# Editing a minibinder against MdtC

The target is the multidrug transporter MdtC from Pseudomonadota.

Target sequence: MVSASLPGASPETMASSVATPLERSLGRIAGVNEMTSSSSLGSTRIILEFNFDRDINGAARDVQAAINAAQSLLPSGMPSRPTYRKANPPTRRS

Starting binder sequence: DNDDNYSVEQYTKEEKDEDGNTVIYIALPLLDEDGNIIGQIIFKLHLKDNIIELEMHIQPAKDEKSREIYLKFAKKFAEKMDEIYQ

Predicted complex (target, then binder):
Amino acid sequence: MVSASLPGASPETMASSVATPLERSLGRIAGVNEMTSSSSLGSTRIILEFNFDRDINGAARDVQAAINAAQSLLPSGMPSRPTYRKANPPTRRS
Amino acid sequence: DNDDNYSVEQYTKEEKDEDGNTVIYIALPLLDEDGNIIGQIIFKLHLKDNIIELEMHIQPAKDEKSREIYLKFAKKFAEKMDEIYQ
Repeated sequence: MVSASLPGASPETMASSVATPLERSLGRIAGVNEMTSSSSLGSTRIILEFNFDRDINGAARDVQAAINAAQSLLPSGMPSRPTYRKANPPTRRS
Repeated sequence: DNDDNYSVEQYTKEEKDEDGNTVIYIALPLLDEDGNIIGQIIFKLHLKDNIIELEMHIQPAKDEKSREIYLKFAKKFAEKMDEIYQ
């Protein structure tokens, strides 16, 4: 049973506030038939079900492009870091 | 090159799971104004049949500043998706 649709300002409510804009944007991908999501602190999981005739690889490329573009607007690496890509292993060692 | 340059780049890795389904990992480092890595956002896209399972994780998740960055990113993501589908 669905109890209240995320009222309040708890940390869990803040995490689901991230899910809402993601759900709205991902629902615009051509061919999305159903969408479900679950959110917790710092994590959001969204399941997108597409129509049979939608090329899933194309949909995935659209998601990747949006992620890349959204990154360029984050407050990151401001001082003179050039934008470039290279394949790196994780920066931390265990 | 051969320096211990700190890693601040996004990276993407594509692989197959044991069933041959595509899994895409995207890691985005989060930097402060001094260029220090303060965290990262990790995406996992798992493609199987007609379904994409998207997971988005921010690390660390425990402080309020990280959550604000996460929300700002989600909003910019939505704006970019709108541009793609115009």

Every structure and effect on binding described here is a computed estimate, presumably reasonable but never measured.

## 1. Leu31→Ile and Leu47→Phe

In the starting binder, Leu31 on strand 2 touches the target's Ser76, and Leu47 on strand 3 meets its Ile56, Asn57 and Ala60. Is predicted binding preserved with Leu31→Ile and Leu47→Phe? No, it's greatly reduced, and the start remains the running best.

The binder shifts: Ile31 meets the target's Met78 instead, and Phe47 loses target Asn57. Either edit could be responsible.

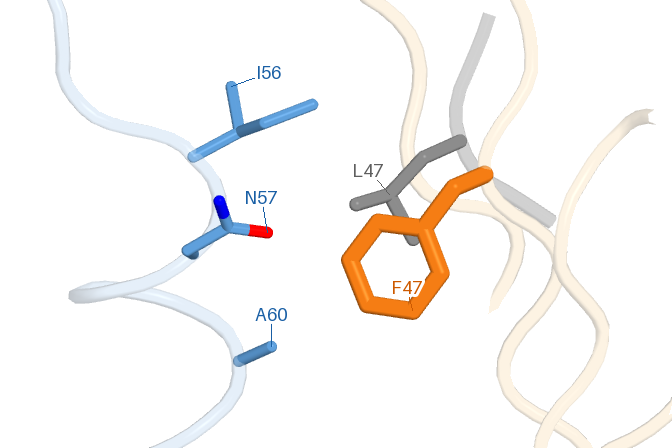
Leu47→Phe, with the old side chain gray, the new one orange, and target Ile56, Asn57 and Ala60 blue. These views use one predicted model apiece and draw its polar contacts as dashes; the text counts only contacts that most of the models share.

## 2. Leu45→Phe

The binder's Leu45, on strand 3, rests against the target's helical Ala60 and Val63. Is predicted binding enhanced by Leu45→Phe? No, it's sharply diminished.

The ring keeps both partners, but the binder moves and its Leu47 loses target Ala60. Phenylalanine is probably too bulky to fit without displacing its neighbors.

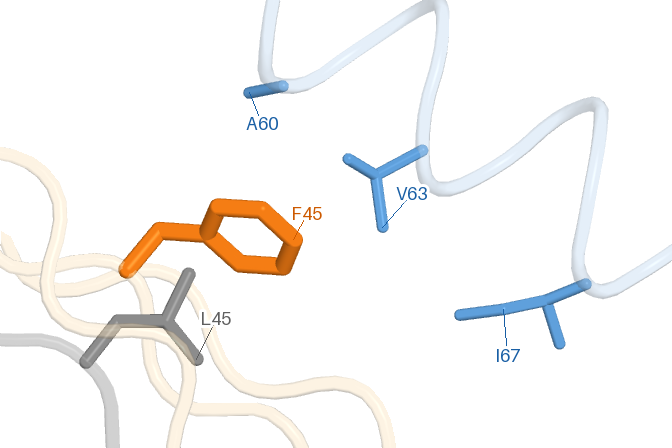
Leu45→Phe beside target Ala60, Val63 and Ile67.

## 3. Phe73→Lys

Phe73, on the binder's helix, lies against the target's Ile67, Ala70, Gln71 and Leu74. Does Phe73→Lys undermine what the running best does well? Yes, it severely undermines predicted binding.

The candidate cannot be placed reliably on the target. A likely reason is the cost of burying a charge against a mostly nonpolar patch.

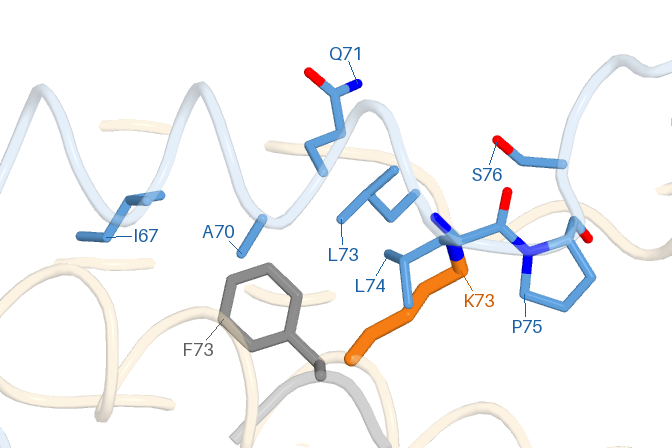
Phe73→Lys laid onto the earlier design's pose, near target Ile67, Ala70, Gln71 and Leu74.

## 4. Ile52→Leu and Tyr85→Asn

The binder's Ile52, on strand 4, pairs its backbone with the target's Leu48 and touches target Phe50, Ile56, Ala59 and Ala60. Tyr85, on the binder's helix, contacts target Arg28, Ile29 and Ala30 and hydrogen-bonds to Asp62. Is predicted binding preserved with Ile52→Leu and Tyr85→Asn? Preserved and improved, so both edits enter the running best.

In a shifted pose, Leu52 keeps the backbone pairing and the alanine contacts. Asn85 hydrogen-bonds to the backbone of target Ser25, and the binder's Met81 gains target Leu26 and Val63. The helix may sit more snugly, but neither edit can be credited alone.

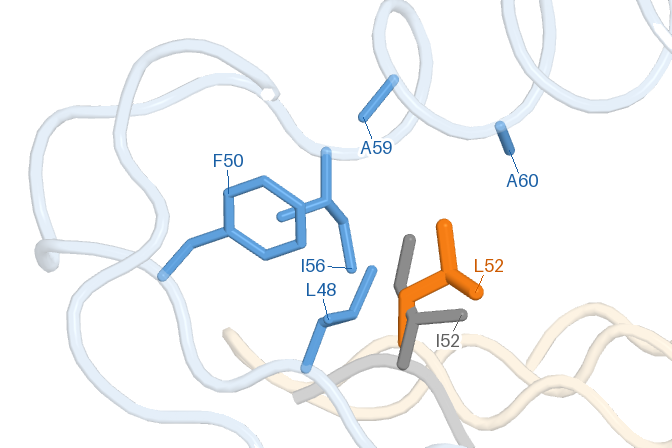
Ile52→Leu among target Leu48, Phe50, Ile56, Ala59 and Ala60.

## 5. Leu45→Arg and Met56→Val

The binder's Leu45 faces target Ala60 and Val63, while its Met56, on strand 4, touches target Leu22 and pairs with the backbone of Thr44. Is predicted binding enhanced by Leu45→Arg with Met56→Val? No, it's greatly diminished.

No dependable arrangement of the complex emerges. Arginine may bring charge into a nonpolar site, valine may be too short to replace methionine, or both.

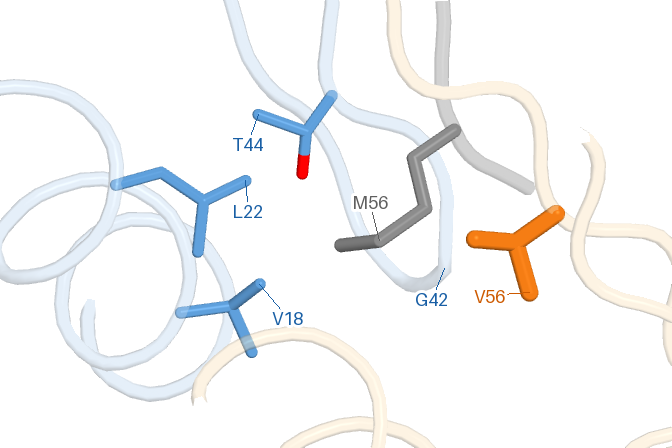
Met56→Val laid onto the earlier design's pose, with target Val18, Leu22, Gly42 and Thr44.

## 6. Met81→Val

Met81 reaches from the binder's helix to the target's Ser25, Leu26, Ile29, Val63 and Ala66. Does Met81→Val undermine the running best? Yes, the predicted loss is large.

Val81 holds no consistent contact, and the binder docks differently. Methionine's long, flexible chain apparently bridges the target's helices in a way that short, branched valine cannot.

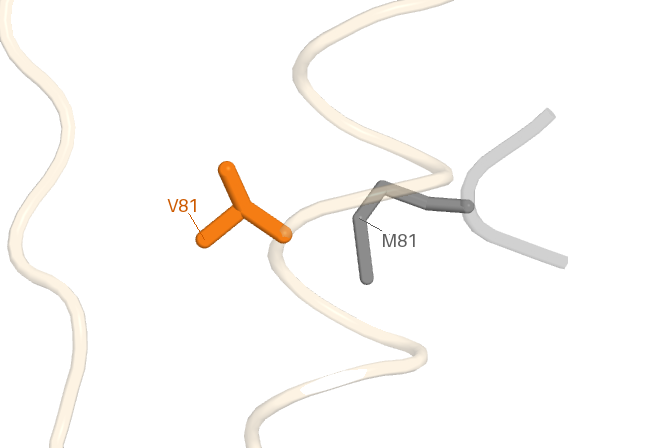
Met81→Val, with the old binder laid onto the new pose and no target residue close enough to draw.

## 7. Phe73→Val

In the running best, the binder's Phe73 contacts target Ala70 and Leu74. Is predicted binding preserved in the Phe73→Val candidate? Yes, essentially preserved, though the edit is not kept.

Valine only grazes target Ala70, Leu73 and Leu74. Set beside the lysine result, this suggests that nonpolar character matters more here than a large ring.

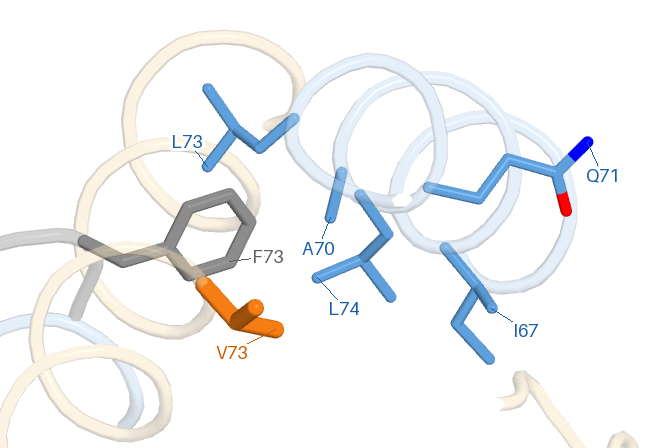
Phe73→Val near target Ala70, Leu73 and Leu74.

## 8. Asn50→Asp

Asn50, in the binder's loop before strand 4, hydrogen-bonds to the backbone of target Phe50 through both backbone and side chain. Is predicted binding enhanced by Asn50→Asp? No, it falls steeply.

The binder shifts, leaving Asp50 just brushing target Asn51, Phe52 and Ile56. Aspartate has a similar shape, but its charged side chain cannot donate a hydrogen bond, which may loosen this end of the strand pairing.

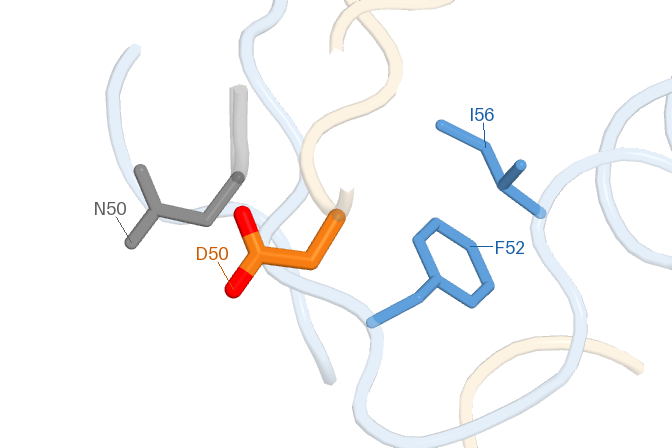
Asn50→Asp near target Phe52 and Ile56, with the old binder laid onto the new pose.

## 9. Ile84→Val

Near the end of the binder's helix, Ile84 covers target Asp62, Ala65 and Ala66. Does Ile84→Val undermine the running best? Yes, binding is predicted to weaken.

Valine retains only target Asp62, and the pose shifts. Isoleucine's extra carbon seems to provide the reach needed to meet the alanines.

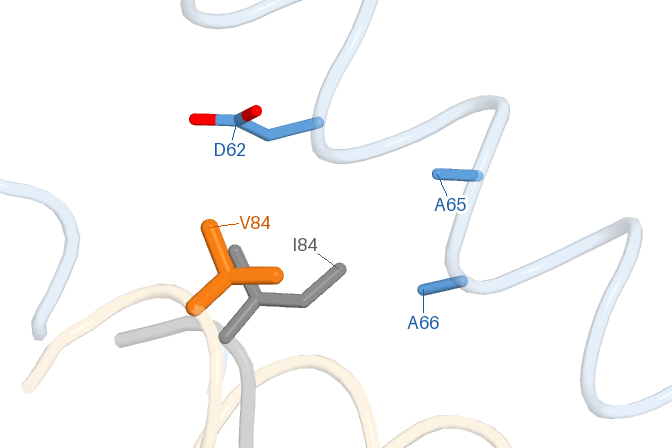
Ile84→Val beside target Asp62, Ala65 and Ala66.

## 10. Lys80→Ile

The binder's helical Lys80 lies along target Ala66, Ala69 and Ala70. Is predicted binding preserved with Lys80→Ile? No, it's much reduced.

Ile80 loses target Ala70, and the strand pairing slips: the binder's Leu52 now bonds to target Phe50 instead of Leu48. A side chain branched next to the backbone may fit this helix poorly, though local contacts hardly explain the distant slip.

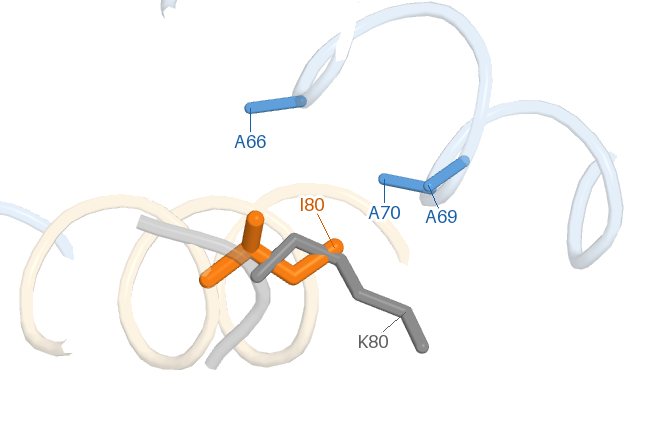
Lys80→Ile near target Ala66, Ala69 and Ala70, with the old binder laid onto the new pose.

## 11. Asp34→Glu

Asp34, in a binder loop, makes only glancing contact with target Ser80. Is predicted binding enhanced by Asp34→Glu? No, it's essentially unaltered, and the running best stands.

Glu34 finds no lasting partner. Keeping the same charge at the fringe of the interface probably changes little for the target.

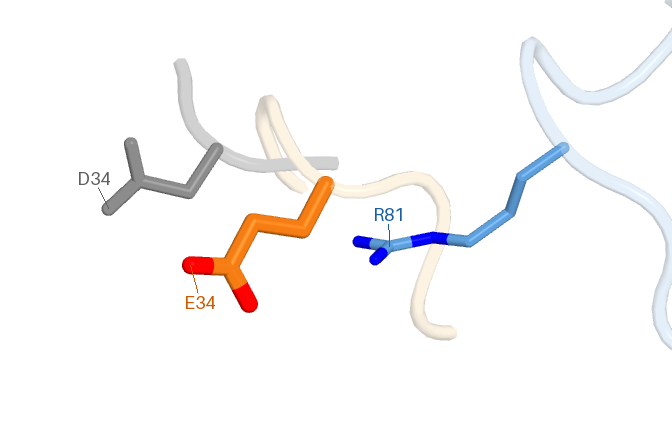
Asp34→Glu with target Arg81.

## 12. Ile58→Gln

Ile58, on the binder's strand 4, sits against target Gly42, and their backbones hydrogen-bond. Does Ile58→Gln undermine the running best? Yes, predicted binding suffers badly.

The binder adopts another pose, with Gln58 pairing to the backbone of target Ser37. A polar amide may cover the glycine less favorably than a hydrocarbon side chain does.

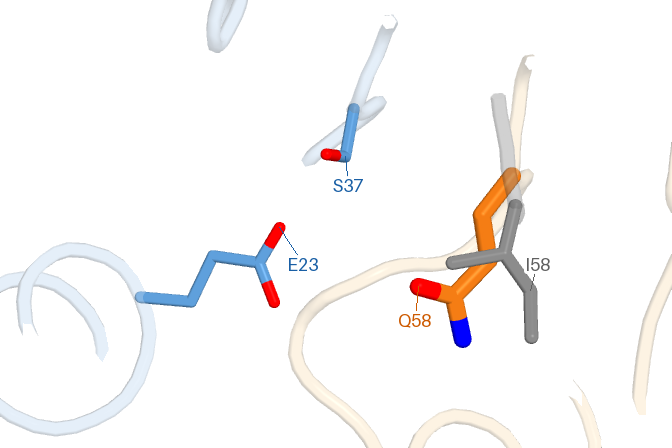
Ile58→Gln near target Glu23 and Ser37, with the old binder laid onto the new pose.

## 13. Ala74→Asn

Ala74, on the binder's helix, touches target Val18. Is predicted binding preserved in the Ala74→Asn candidate? No, it's sharply reduced.

Asn74 makes no stable contact, and as the binder shifts, its Leu45 loses target Ala60. The helices probably approach too closely here for a larger, polar residue.

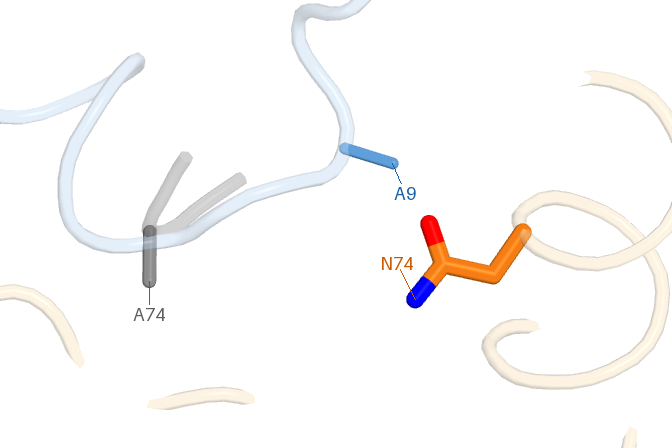
Ala74→Asn near target Ala9, with the old binder laid onto the new pose.

## 14. Leu52→Lys

The binder's Leu52 pairs with the backbone of target Leu48 and leans on target Ala59 and Ala60. Is predicted binding enhanced by Leu52→Lys? No, it's heavily diminished.

In a shifted pose, Lys52 pairs with the target's Phe50, touches its Phe52 and hydrogen-bonds to its Arg54 backbone. The charge plausibly avoids the nonpolar site that accepts leucine or isoleucine, pulling the strand out of register.

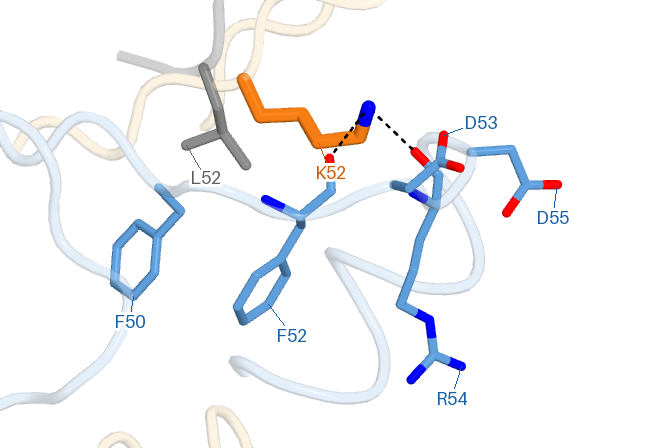
Leu52→Lys near target Phe50, Phe52 and Arg54, with the old binder laid onto the new pose.

## 15. Ile58→Leu

The binder's Ile58 still covers target Gly42 and bonds to its backbone. Does Ile58→Leu undermine what the running best does well? No, it builds on it, with better predicted binding, and this candidate becomes the running best.

Leu58 keeps the same contacts. Elsewhere, binder Ala78 gains target Leu22, while binder Tyr70 loses a hydrogen bond to target Thr44. Leucine's shape may fit more comfortably, but the contacts do not clearly explain the gain.

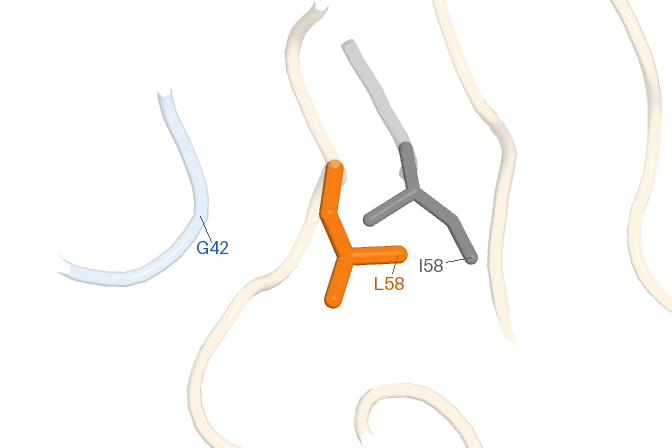
Ile58→Leu beside target Gly42.

## 16. Lys80→Ala

The binder's Lys80 spans target Ala66, Ala69 and Ala70. Is predicted binding preserved with Lys80→Ala? Yes, essentially preserved, and the running best keeps its lysine.

Alanine reaches only target Ala66, so neither charge nor length seems essential. Both lysine and alanine suit helices and lack isoleucine's branching, which may be why they fare better.

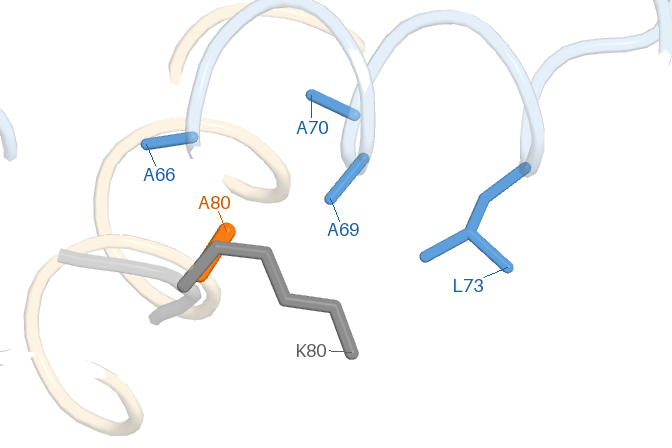
Lys80→Ala near target Ala66, Ala69, Ala70 and Leu73.

## 17. Asp82→Phe

Asp82, on the binder's helix, forms a salt bridge with target Arg28. Is predicted binding enhanced by Asp82→Phe? No, it's greatly diminished.

The ring rests on target Arg24 instead, and the binder's His57 loses its hydrogen bond to target Ser43. The new packing apparently cannot make up for the missing charge pair.

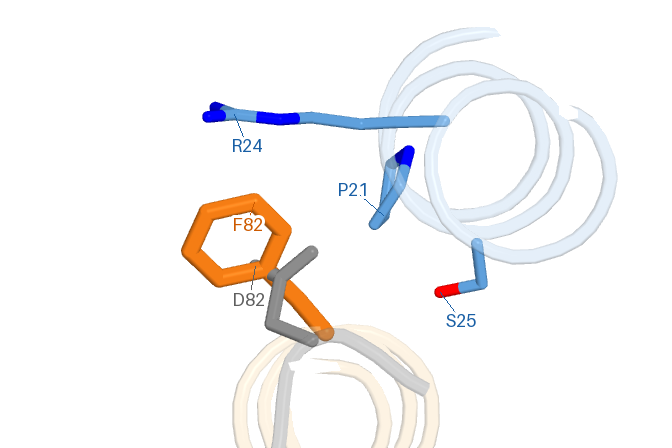
Asp82→Phe near target Pro21, Arg24 and Ser25, with the old binder laid onto the new pose.

## 18. Tyr11→Glu and His57→Ile

The binder's Tyr11, on strand 1, has no regular target partner, while its His57, on strand 4, hydrogen-bonds to target Ser43. Do Tyr11→Glu and His57→Ile undermine the running best? Yes, by a wide predicted margin.

The pose shifts, Glu11 remains without a partner, and Ile57 only skims target Thr44 and Arg45. Losing the hydrogen bond is a plausible cause, but Glu11 could also disturb the binder's own fold.

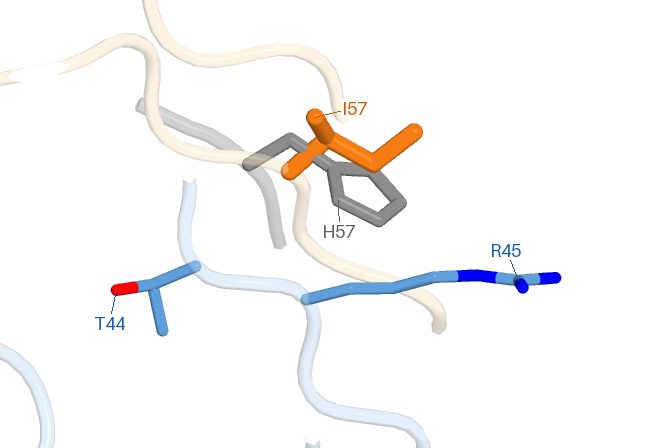
His57→Ile near target Thr44 and Arg45, with the old binder laid onto the new pose.

## 19. Asp49→Gly

Asp49, in the binder's loop before strand 4, lightly brushes target Ile56. Is predicted binding preserved with Asp49→Gly? Yes, essentially preserved, and the edit is not carried forward.

Glycine makes the same faint contact, suggesting that this side chain adds little to the interface.

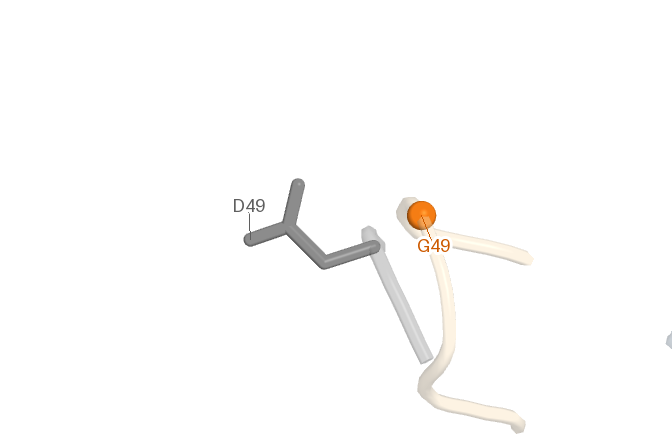
Asp49→Gly, with no target residue close enough to draw.

## What MdtC wants from a binder

The overall best is candidate 15, which carries Ile52→Leu, Ile58→Leu and Tyr85→Asn. It is predicted to bind far better than the start, with a confidently modelled interface.

Final binder sequence: DNDDNYSVEQYTKEEKDEDGNTVIYIALPLLDEDGNIIGQIIFKLHLKDNILELEMHLQPAKDEKSREIYLKFAKKFAEKMDEINQ

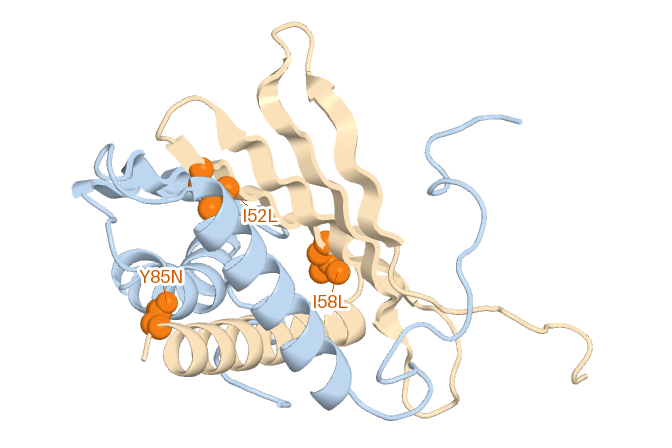
The whole final complex, with the target pale blue, the binder pale orange and the side chains changed from the start as orange spheres.

The predictions favor a binder strand whose positions 52, 54, 56 and 58 pair with the backbones of target Leu48, Ile46, Thr44 and Gly42. Binder positions 52 and 58 do best with nonpolar side chains, both leucine in the best design. The binder's Asn50 and His57 add side-chain hydrogen bonds, and its Leu45 and Leu47 supply modestly sized packing around target Ala60.

Along the binder's helix, the predictions favor a nonpolar residue at 73, small alanine at 74, long methionine at 81, isoleucine at 84 and an acid at 82 to meet target Arg28. Asparagine at 85 fits too, although its benefit is seen only together with Leu52. Binder position 80 accepts lysine or alanine, and loop positions 34 and 49 tolerate the edits tried.

The predictions argue against lysine at binder positions 52 and 73, polar amides at 58 and 74, extra bulk at 45, isoleucine at 80 and shorter side chains at 81 and 84. They also disfavor giving up the hydrogen-bond donor at 50 or the salt bridge at 82.